Engineer: This site on the cyclophilin TM1367-like domain-containing protein mixes aromatic side chains, exposed backbone and charges of both signs. How does an antibody Fv cover the greasy parts while satisfying the polar ones?

Target: MKIRIKFPIGSIEGELNDSDTAKAIYESLPIKARANTWGKEIYFGIPVFKDEENAEAIVNLGDIGYWPPGHALCLFFGPTPVSKGNEIRPASPVNIVGKFNVDLNLLEKVTDGMDITIEKA

Starting Fv: VH: QVQLVQSGAEVKKPGSSVKVSCKASGGLFSEISIHWVRQAPGQGLEWMGEIDGFYGRTDYNQRFKGRVTITADESTSTAYMELSSLRSEDTAVYYCARRLNEFYSKYLDIWGQGTLVTVSS VL: DIVMTQTPLSLSVTPGQPASISCRSSQSPDEYDADNSYHWYLQKPGQSPQLLIYEVSNRASGVPDRFSGSGSGTDFTLKISRVEAEDVGVYYCMQSMQIPYTFGQGTKLEIK

This is the structural model for those sequences.
Amino acid sequence: MKIRIKFPIGSIEGELNDSDTAKAIYESLPIKARANTWGKEIYFGIPVFKDEENAEAIVNLGDIGYWPPGHALCLFFGPTPVSKGNEIRPASPVNIVGKFNVDLNLLEKVTDGMDITIEKA
Amino acid sequence: QVQLVQSGAEVKKPGSSVKVSCKASGGLFSEISIHWVRQAPGQGLEWMGEIDGFYGRTDYNQRFKGRVTITADESTSTAYMELSSLRSEDTAVYYCARRLNEFYSKYLDIWGQGTLVTVSS
Amino acid sequence: DIVMTQTPLSLSVTPGQPASISCRSSQSPDEYDADNSYHWYLQKPGQSPQLLIYEVSNRASGVPDRFSGSGSGTDFTLKISRVEAEDVGVYYCMQSMQIPYTFGQGTKLEIK
């Protein structure tokens, strides 16, 4: 399920997987939110309410995660403040719901409060 | 107990620069972000910017862009704020303050004692 | 920039009486963000600011239970159920949802 993640400064392409959480996210598109940064992670609240679904405590570069405690979508593009070494560690386990094309020049310029739109591509 | 200890008061001439240090003790520097907030005499609080102790991401108040540089030395657990091209309106008490990187928290729980910077001819 | 507006800017209170300070944000947080974007600080005379209330309603460590925070949307309130002499100082609200982070103008609390 193809998606587009838009910022005022550019956009990135992604793809949601076939998990129940990912399907719920796709059905709720388009989504508007404001970015939060946490190390090399961008996260924002979404109108999707799911419990853990095979949640991972360590994730990979370019993973799209859903964080159940905050009902948040997470874009991982590098280590977070709780990472050890080069691992990418969420604040707590996340459902992996897809992947996105990592554009570090774009993602490293995202700041708290920046507008985000997620849409079907 | 975590404490933030700042360098002493400074008197500077217009057009010069000042570099204020903030040493964090009693914790891991990689687990915190250091924020800088100033207070002109008799005035309120103004956020200047921040640095993440883990991998050095900085964010700045656009009002100070080009004049403020925030750096950190993890080996000494010390953050620095350098303000250049000083003017008389830069006379203020400069505070450093800590944000814990654990969890998505964004409040400042520990503050330094403040550093008075006086800019006069 | 998000403007934080405090009222009143000055407050004179008889010891043992309640006090209330209001803070209004020029911009709402997103619906699905937690109420984690607004905080209160107290600056006692001659001291650095100290965290009083975080994330709207949580008391910082060591803060007496006579302090409480509440609010939603753009309107937030700090209440002191019974003012004591040690409560004098300037109270600031702060938003942390968008850089630059911004503070209210401050509310000076005095004992009369």

Analyst: All structures and outcomes here are computed, and real binding may differ. Numbering is sequential along each chain; binder residues carry VH or VL, and the rest are the target's. Each round is compared with the template, the best design so far.

Engineer: Good or bad for binding: VH N101Y/Y104V with VL Q98N?

Analyst: Very bad, by prediction. In the template, VH Y104 lies against W38, E41, Y43, W67 and A91 and hydrogen-bonds to E41. Valine probably cannot fill that space, but the variant has no reliable placement, and the other substitutions may contribute.

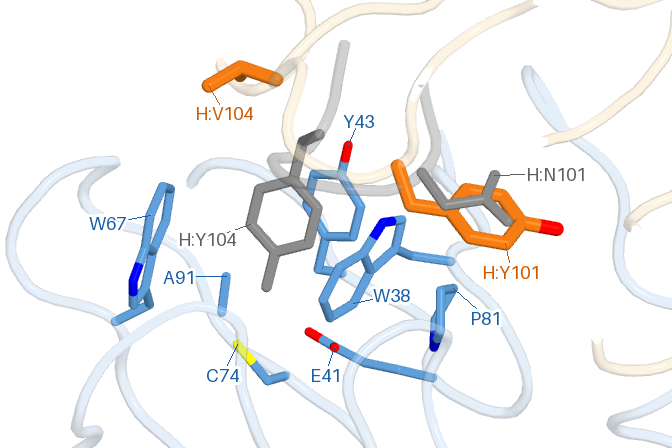
VH N101Y/Y104V laid onto the template's pose near W38, W67 and P81, with old side chains gray, new ones orange and target residues blue. The close-ups each come from a single predicted structure, whose polar contacts are dashed; the discussion ignores those that don't recur across predictions.

Engineer: Tighter or looser binding after VH Y104F with VL Q27R/D30E?

Analyst: Much looser is the prediction, again without a dependable pose. Phenylalanine lacks the hydroxyl that meets E41. Near R34, arginine adds a like charge and glutamate lengthens a salt-bridging side chain. Any of these could hurt.

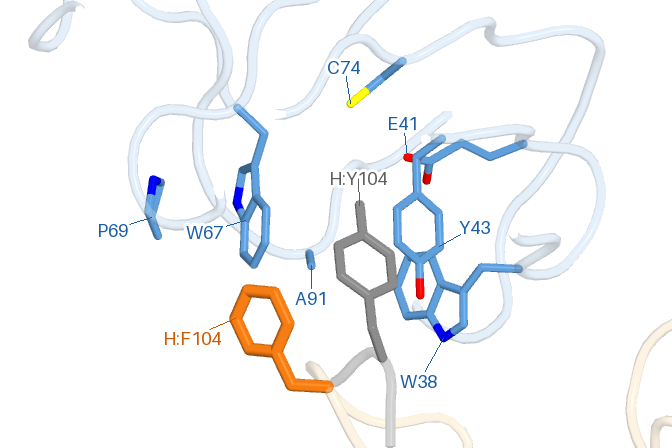
VH Y104F laid onto the template's pose near W38, E41 and W67.

Engineer: How should VH Y104I rank against the template?

Analyst: Far below it in predicted binding. The variant cannot be placed with confidence, but this lone substitution suggests that a branched aliphatic group cannot replace tyrosine among W38, Y43 and W67.

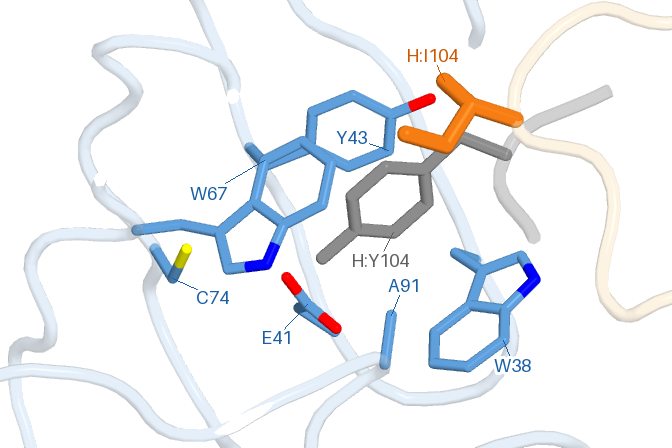
VH Y104I laid onto the template's pose near W38, Y43 and W67.

Engineer: Is the Fv a worse binder after VH R57K with VL S37N?

Analyst: No, it is predicted to bind far better and becomes the template. VH R57 rests on T37 and bonds to the V110 backbone, whereas lysine only grazes E108 and V110. VL 37 has no stable contact either way. Elsewhere, VL A34 reaches G70, VL D35 hydrogen-bonds to Y43, and VH K106 settles against D112. The benefit may therefore be indirect, and neither substitution can take sole credit.

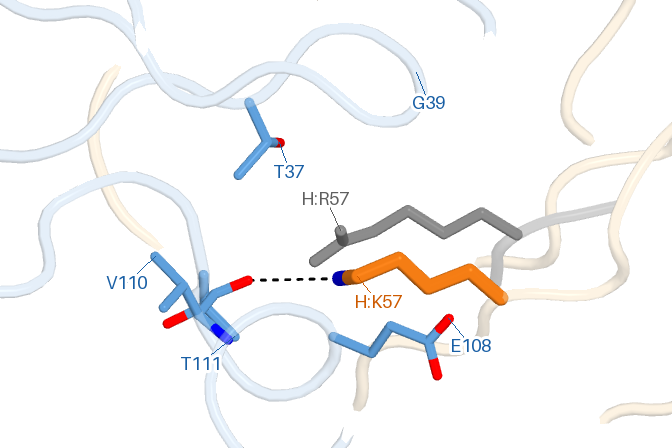
VH R57K near T37, E108 and V110.

Engineer: Is VH N101Y with VL D33H/Q98S good or bad for binding?

Analyst: Neither, as modelled, so the template stays. VL H33 gains a hydrogen bond to the G70 backbone, while VH 101 loses its backbone bond to W38 and VL S98 only skims G113. These changes may cancel.

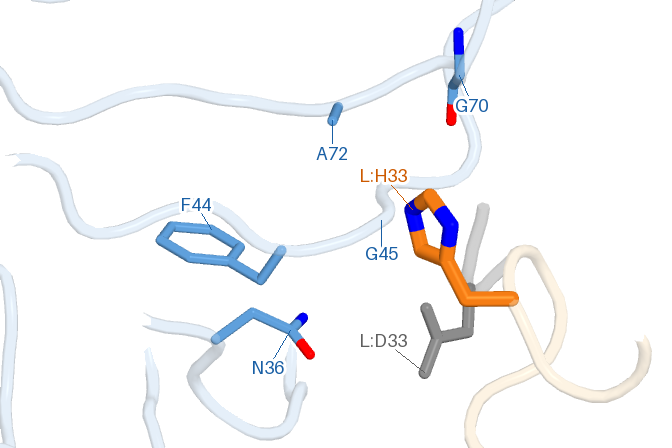
VL D33H near N36 and G70.

Engineer: Tighter or looser after VH F103K with VL Y32F/D35N?

Analyst: Tighter, by prediction, and all three carry forward. VL F32 covers G45, I46, P47 and F49 as tyrosine does, VH 103 still just brushes W38, and VL 35 lets go of Y43. The VH E102 backbone gains a bond to W38 and VH F54 meets P79, which may explain the gain.

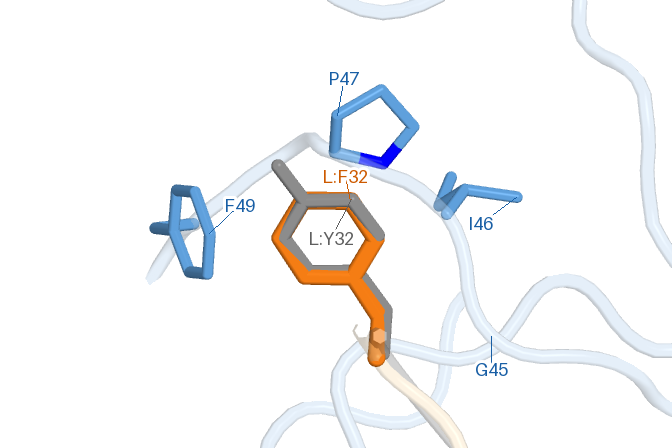
VL Y32F near G45, I46, P47 and F49.

Engineer: Where does VH K57W/N101L with VL D30V rank?

Analyst: Far below the template in computed binding. VL V30 still touches A33 and R34 but gives up aspartate's salt bridge and hydrogen bond to R34. VH W57 trades the V110 backbone bond, which lysine makes in this template, for contact with K40 and E108. VH L101 keeps asparagine's contacts. Lost polar bonds or added bulk could be responsible.

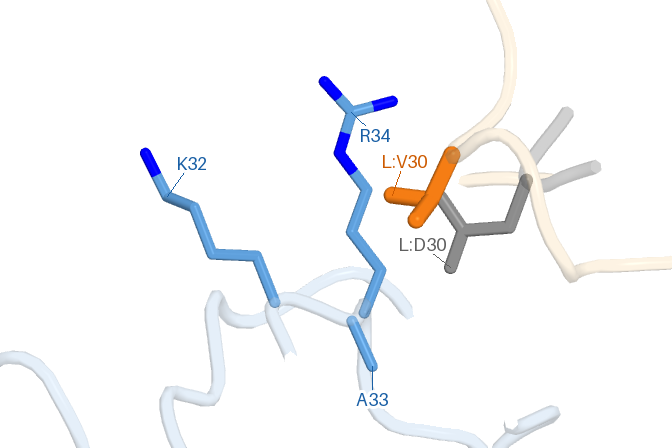
VL D30V near A33 and R34.

Engineer: Does VH F54I/N101R with VL S28W make a worse binder?

Analyst: Yes, it is expected to bind worse. VH 54 leaves P79, and neighbouring VH Y55 leaves G39. The backbone bonds from VH 101 and VL 28 survive, so lost packing is a plausible cause.

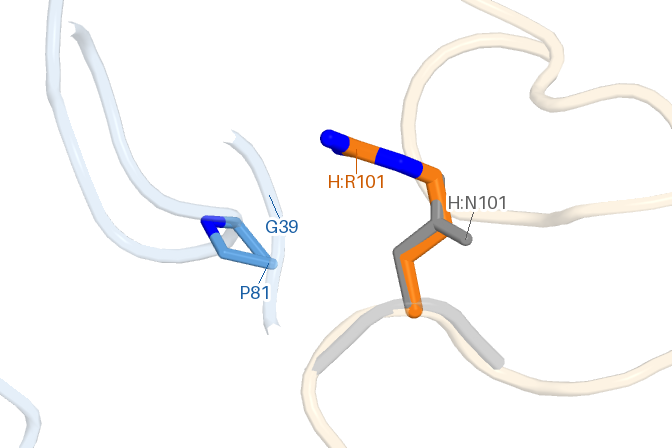
VH N101R near G39 and P81.

Engineer: Good or bad: VH Y55R with VL I99S?

Analyst: Bad for predicted binding, although arginine adds a salt bridge to E108 and a bond to the G39 backbone. VL S99 keeps its backbone bond to D112 but loses isoleucine's packing against T111. The new polar contacts apparently cannot repay the loss of that packing, the tyrosine ring, or both.

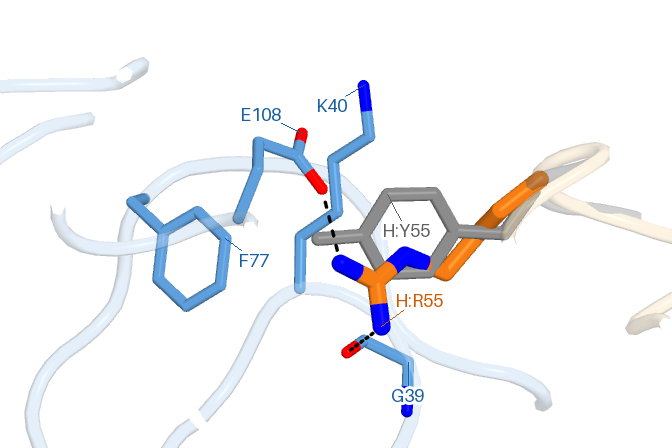
VH Y55R near G39, K40 and E108.

Engineer: Tighter or looser with VH K103F and VL D30G?

Analyst: Neither, really, in the prediction, and the template stands. Glycine gives up A33 and R34, while VH 103 remains marginal. New hydrogen bonds elsewhere, to E41, T37 and G45, may compensate, so the R34 salt bridge looks dispensable here.

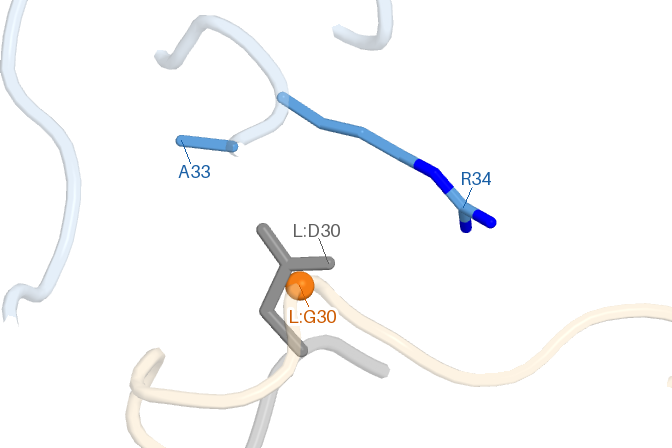
VL D30G near A33 and R34.

Engineer: How does VH K103E with VL F32Q/Y101F rank?

Analyst: Far below the template, with no trustworthy predicted pose. The substitutions remove the ring covering I46 and P47, delete the hydroxyl that bonds to D112, and reverse a charge near W38. Their effects cannot be separated.

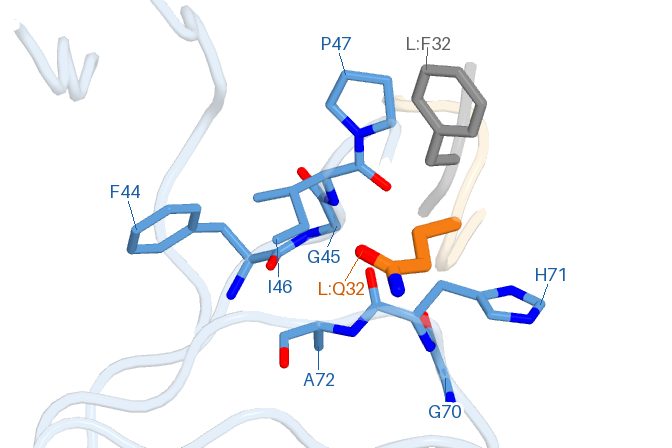
VL F32Q laid onto the template's pose near G45, I46 and P47.

Engineer: Is binding worse after VL A34P?

Analyst: No, it is modelled as better, and this becomes the template. Alanine has no lasting contact by this stage, whereas proline sits against Y43 and G70, and adjacent VL N35 gains a hydrogen bond to N36. The compact ring probably fills a gap and may stiffen the loop.

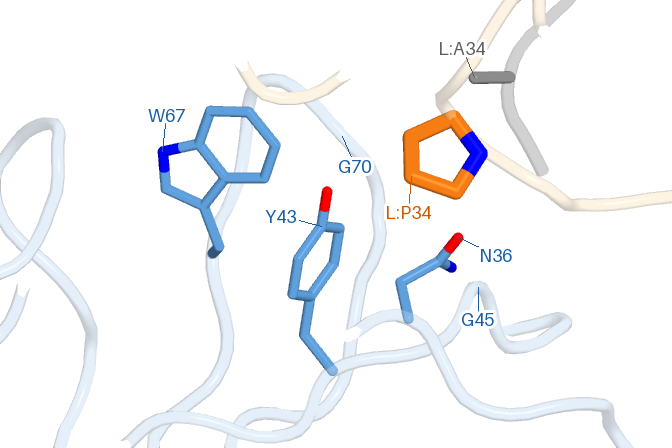
VL A34P near N36, Y43 and G70.

Engineer: Good or bad for binding: VH N101H?

Analyst: Bad, as computed. Histidine keeps the backbone bond to W38 and the contact with P81, but neighbouring VH E102 loses its own bond to W38. The larger side chain may nudge the loop.

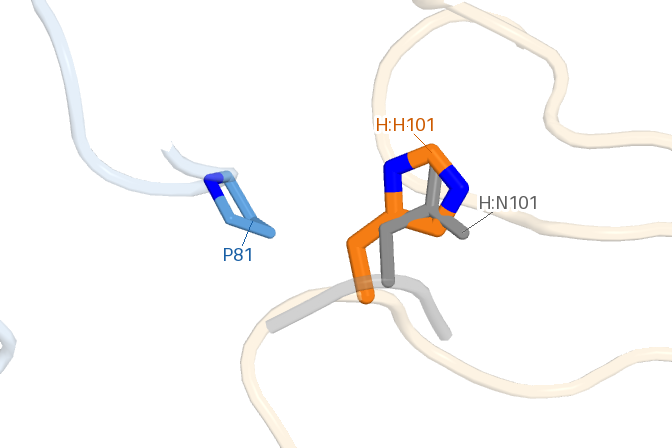
VH N101H near P81.

Engineer: Tighter or looser after VL D30R/I99L/Y101F?

Analyst: Looser is expected, and the pose shifts. VL R30 finds a salt bridge with D115 but puts positive charge beside R34. VL L99 loses T111, VL F101 loses the bond to D112, and VH Y104 slips off W38 and A91. The cost may be shared.

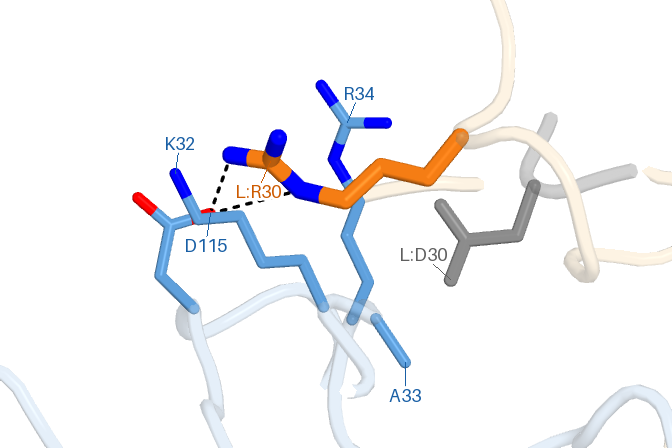
VL D30R near R34 and D115.

Engineer: How should VL P34L/I99N be ranked?

Analyst: Far below the template in predicted binding. Leucine retains G70 but loses Y43, and asparagine retains the D112 backbone bond but loses T111. Both positions seem to depend on side-chain fit, though neither is isolated here.

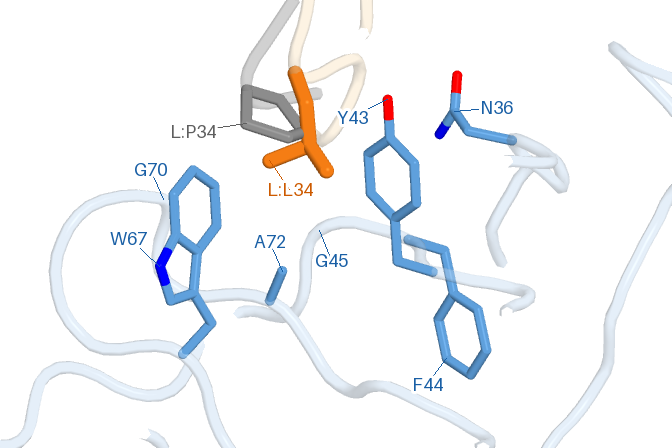
VL P34L near Y43 and G70.

Engineer: Is the Fv a worse binder after VL D30G/F32Y?

Analyst: No, it is predicted to bind about the same, so the template is kept. Tyrosine covers the same patch as phenylalanine, and glycine again sheds the R34 salt bridge without evident cost.

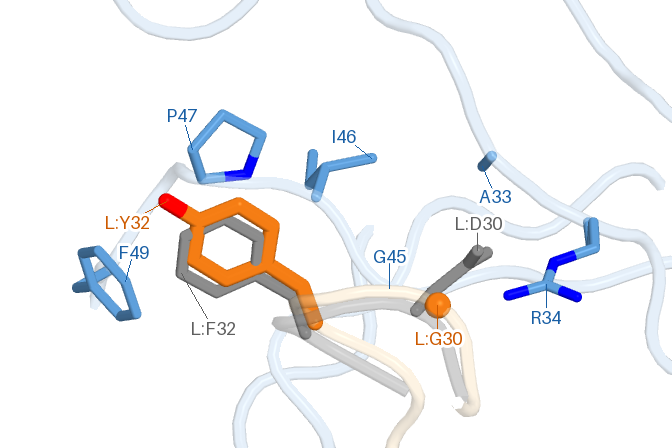
VL D30G/F32Y near R34, I46, P47 and F49.

Engineer: Good or bad: VH F54L with VL D30F/D33I?

Analyst: Very bad, by prediction. VL F30 touches A33 and R34 without aspartate's polar bonds, and VL S28 loses its backbone bond to R34. The other substituted positions make little contact before or after. Since glycine is tolerated at VL 30, bulk distorting the loop is a likelier explanation than the missing salt bridge alone.

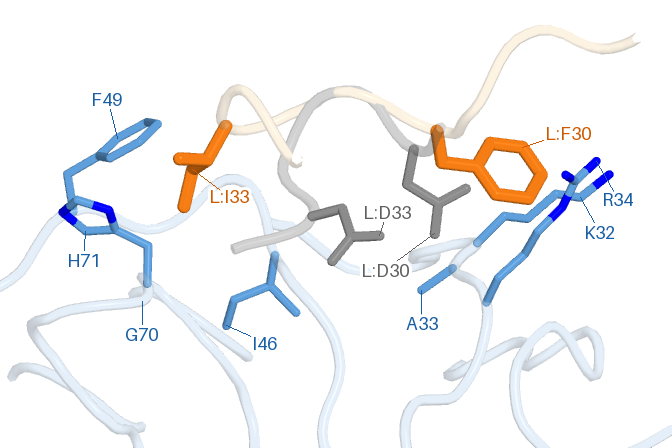
VL D30F/D33I near A33, R34 and G70.

Engineer: Which design ranks highest overall?

Analyst: The one carrying VH R57K/F103K and VL Y32F/A34P/D35N/S37N. It is predicted to bind far better than the start, with a confidently modelled interface.

Final Fv: VH: QVQLVQSGAEVKKPGSSVKVSCKASGGLFSEISIHWVRQAPGQGLEWMGEIDGFYGKTDYNQRFKGRVTITADESTSTAYMELSSLRSEDTAVYYCARRLNEKYSKYLDIWGQGTLVTVSS VL: DIVMTQTPLSLSVTPGQPASISCRSSQSPDEFDPNNNYHWYLQKPGQSPQLLIYEVSNRASGVPDRFSGSGSGTDFTLKISRVEAEDVGVYYCMQSMQIPYTFGQGTKLEIK

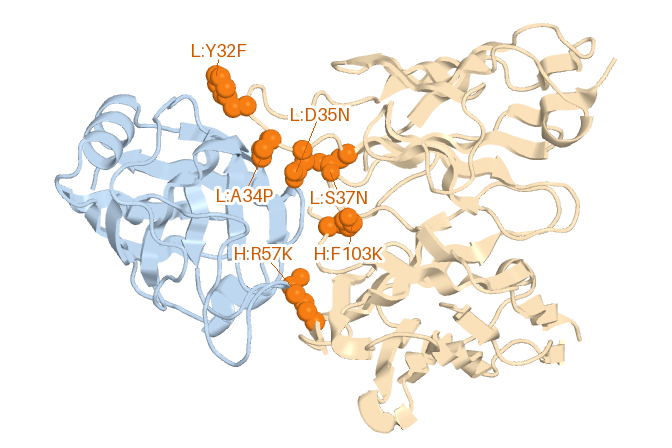
The final complex, with the target pale blue, the binder pale orange and side chains that differ from the start as orange spheres.

Engineer: What does this target want from a binder?

Analyst: The predictions favor tyrosine at VH 104 against W38, W67 and A91, an aromatic ring at VL 32 over I46 and P47, and proline at VL 34 against Y43 and G70. They prefer asparagine to histidine at VH 101, where the loop backbone bonds to W38. VH K106 pairs with D112, though it is never varied.

Evidence from combined substitutions also favors tyrosine at VH 55, lysine at VH 57 together with asparagine at VL 37, isoleucine at VL 99 against T111, and tyrosine at VL 101 for D112. VL 30 accepts aspartate or glycine, while every variant with a bulkier residue there ranks lower. The predictions argue against aliphatic replacements at VH 104, and against trading fitted packing for an extra salt bridge.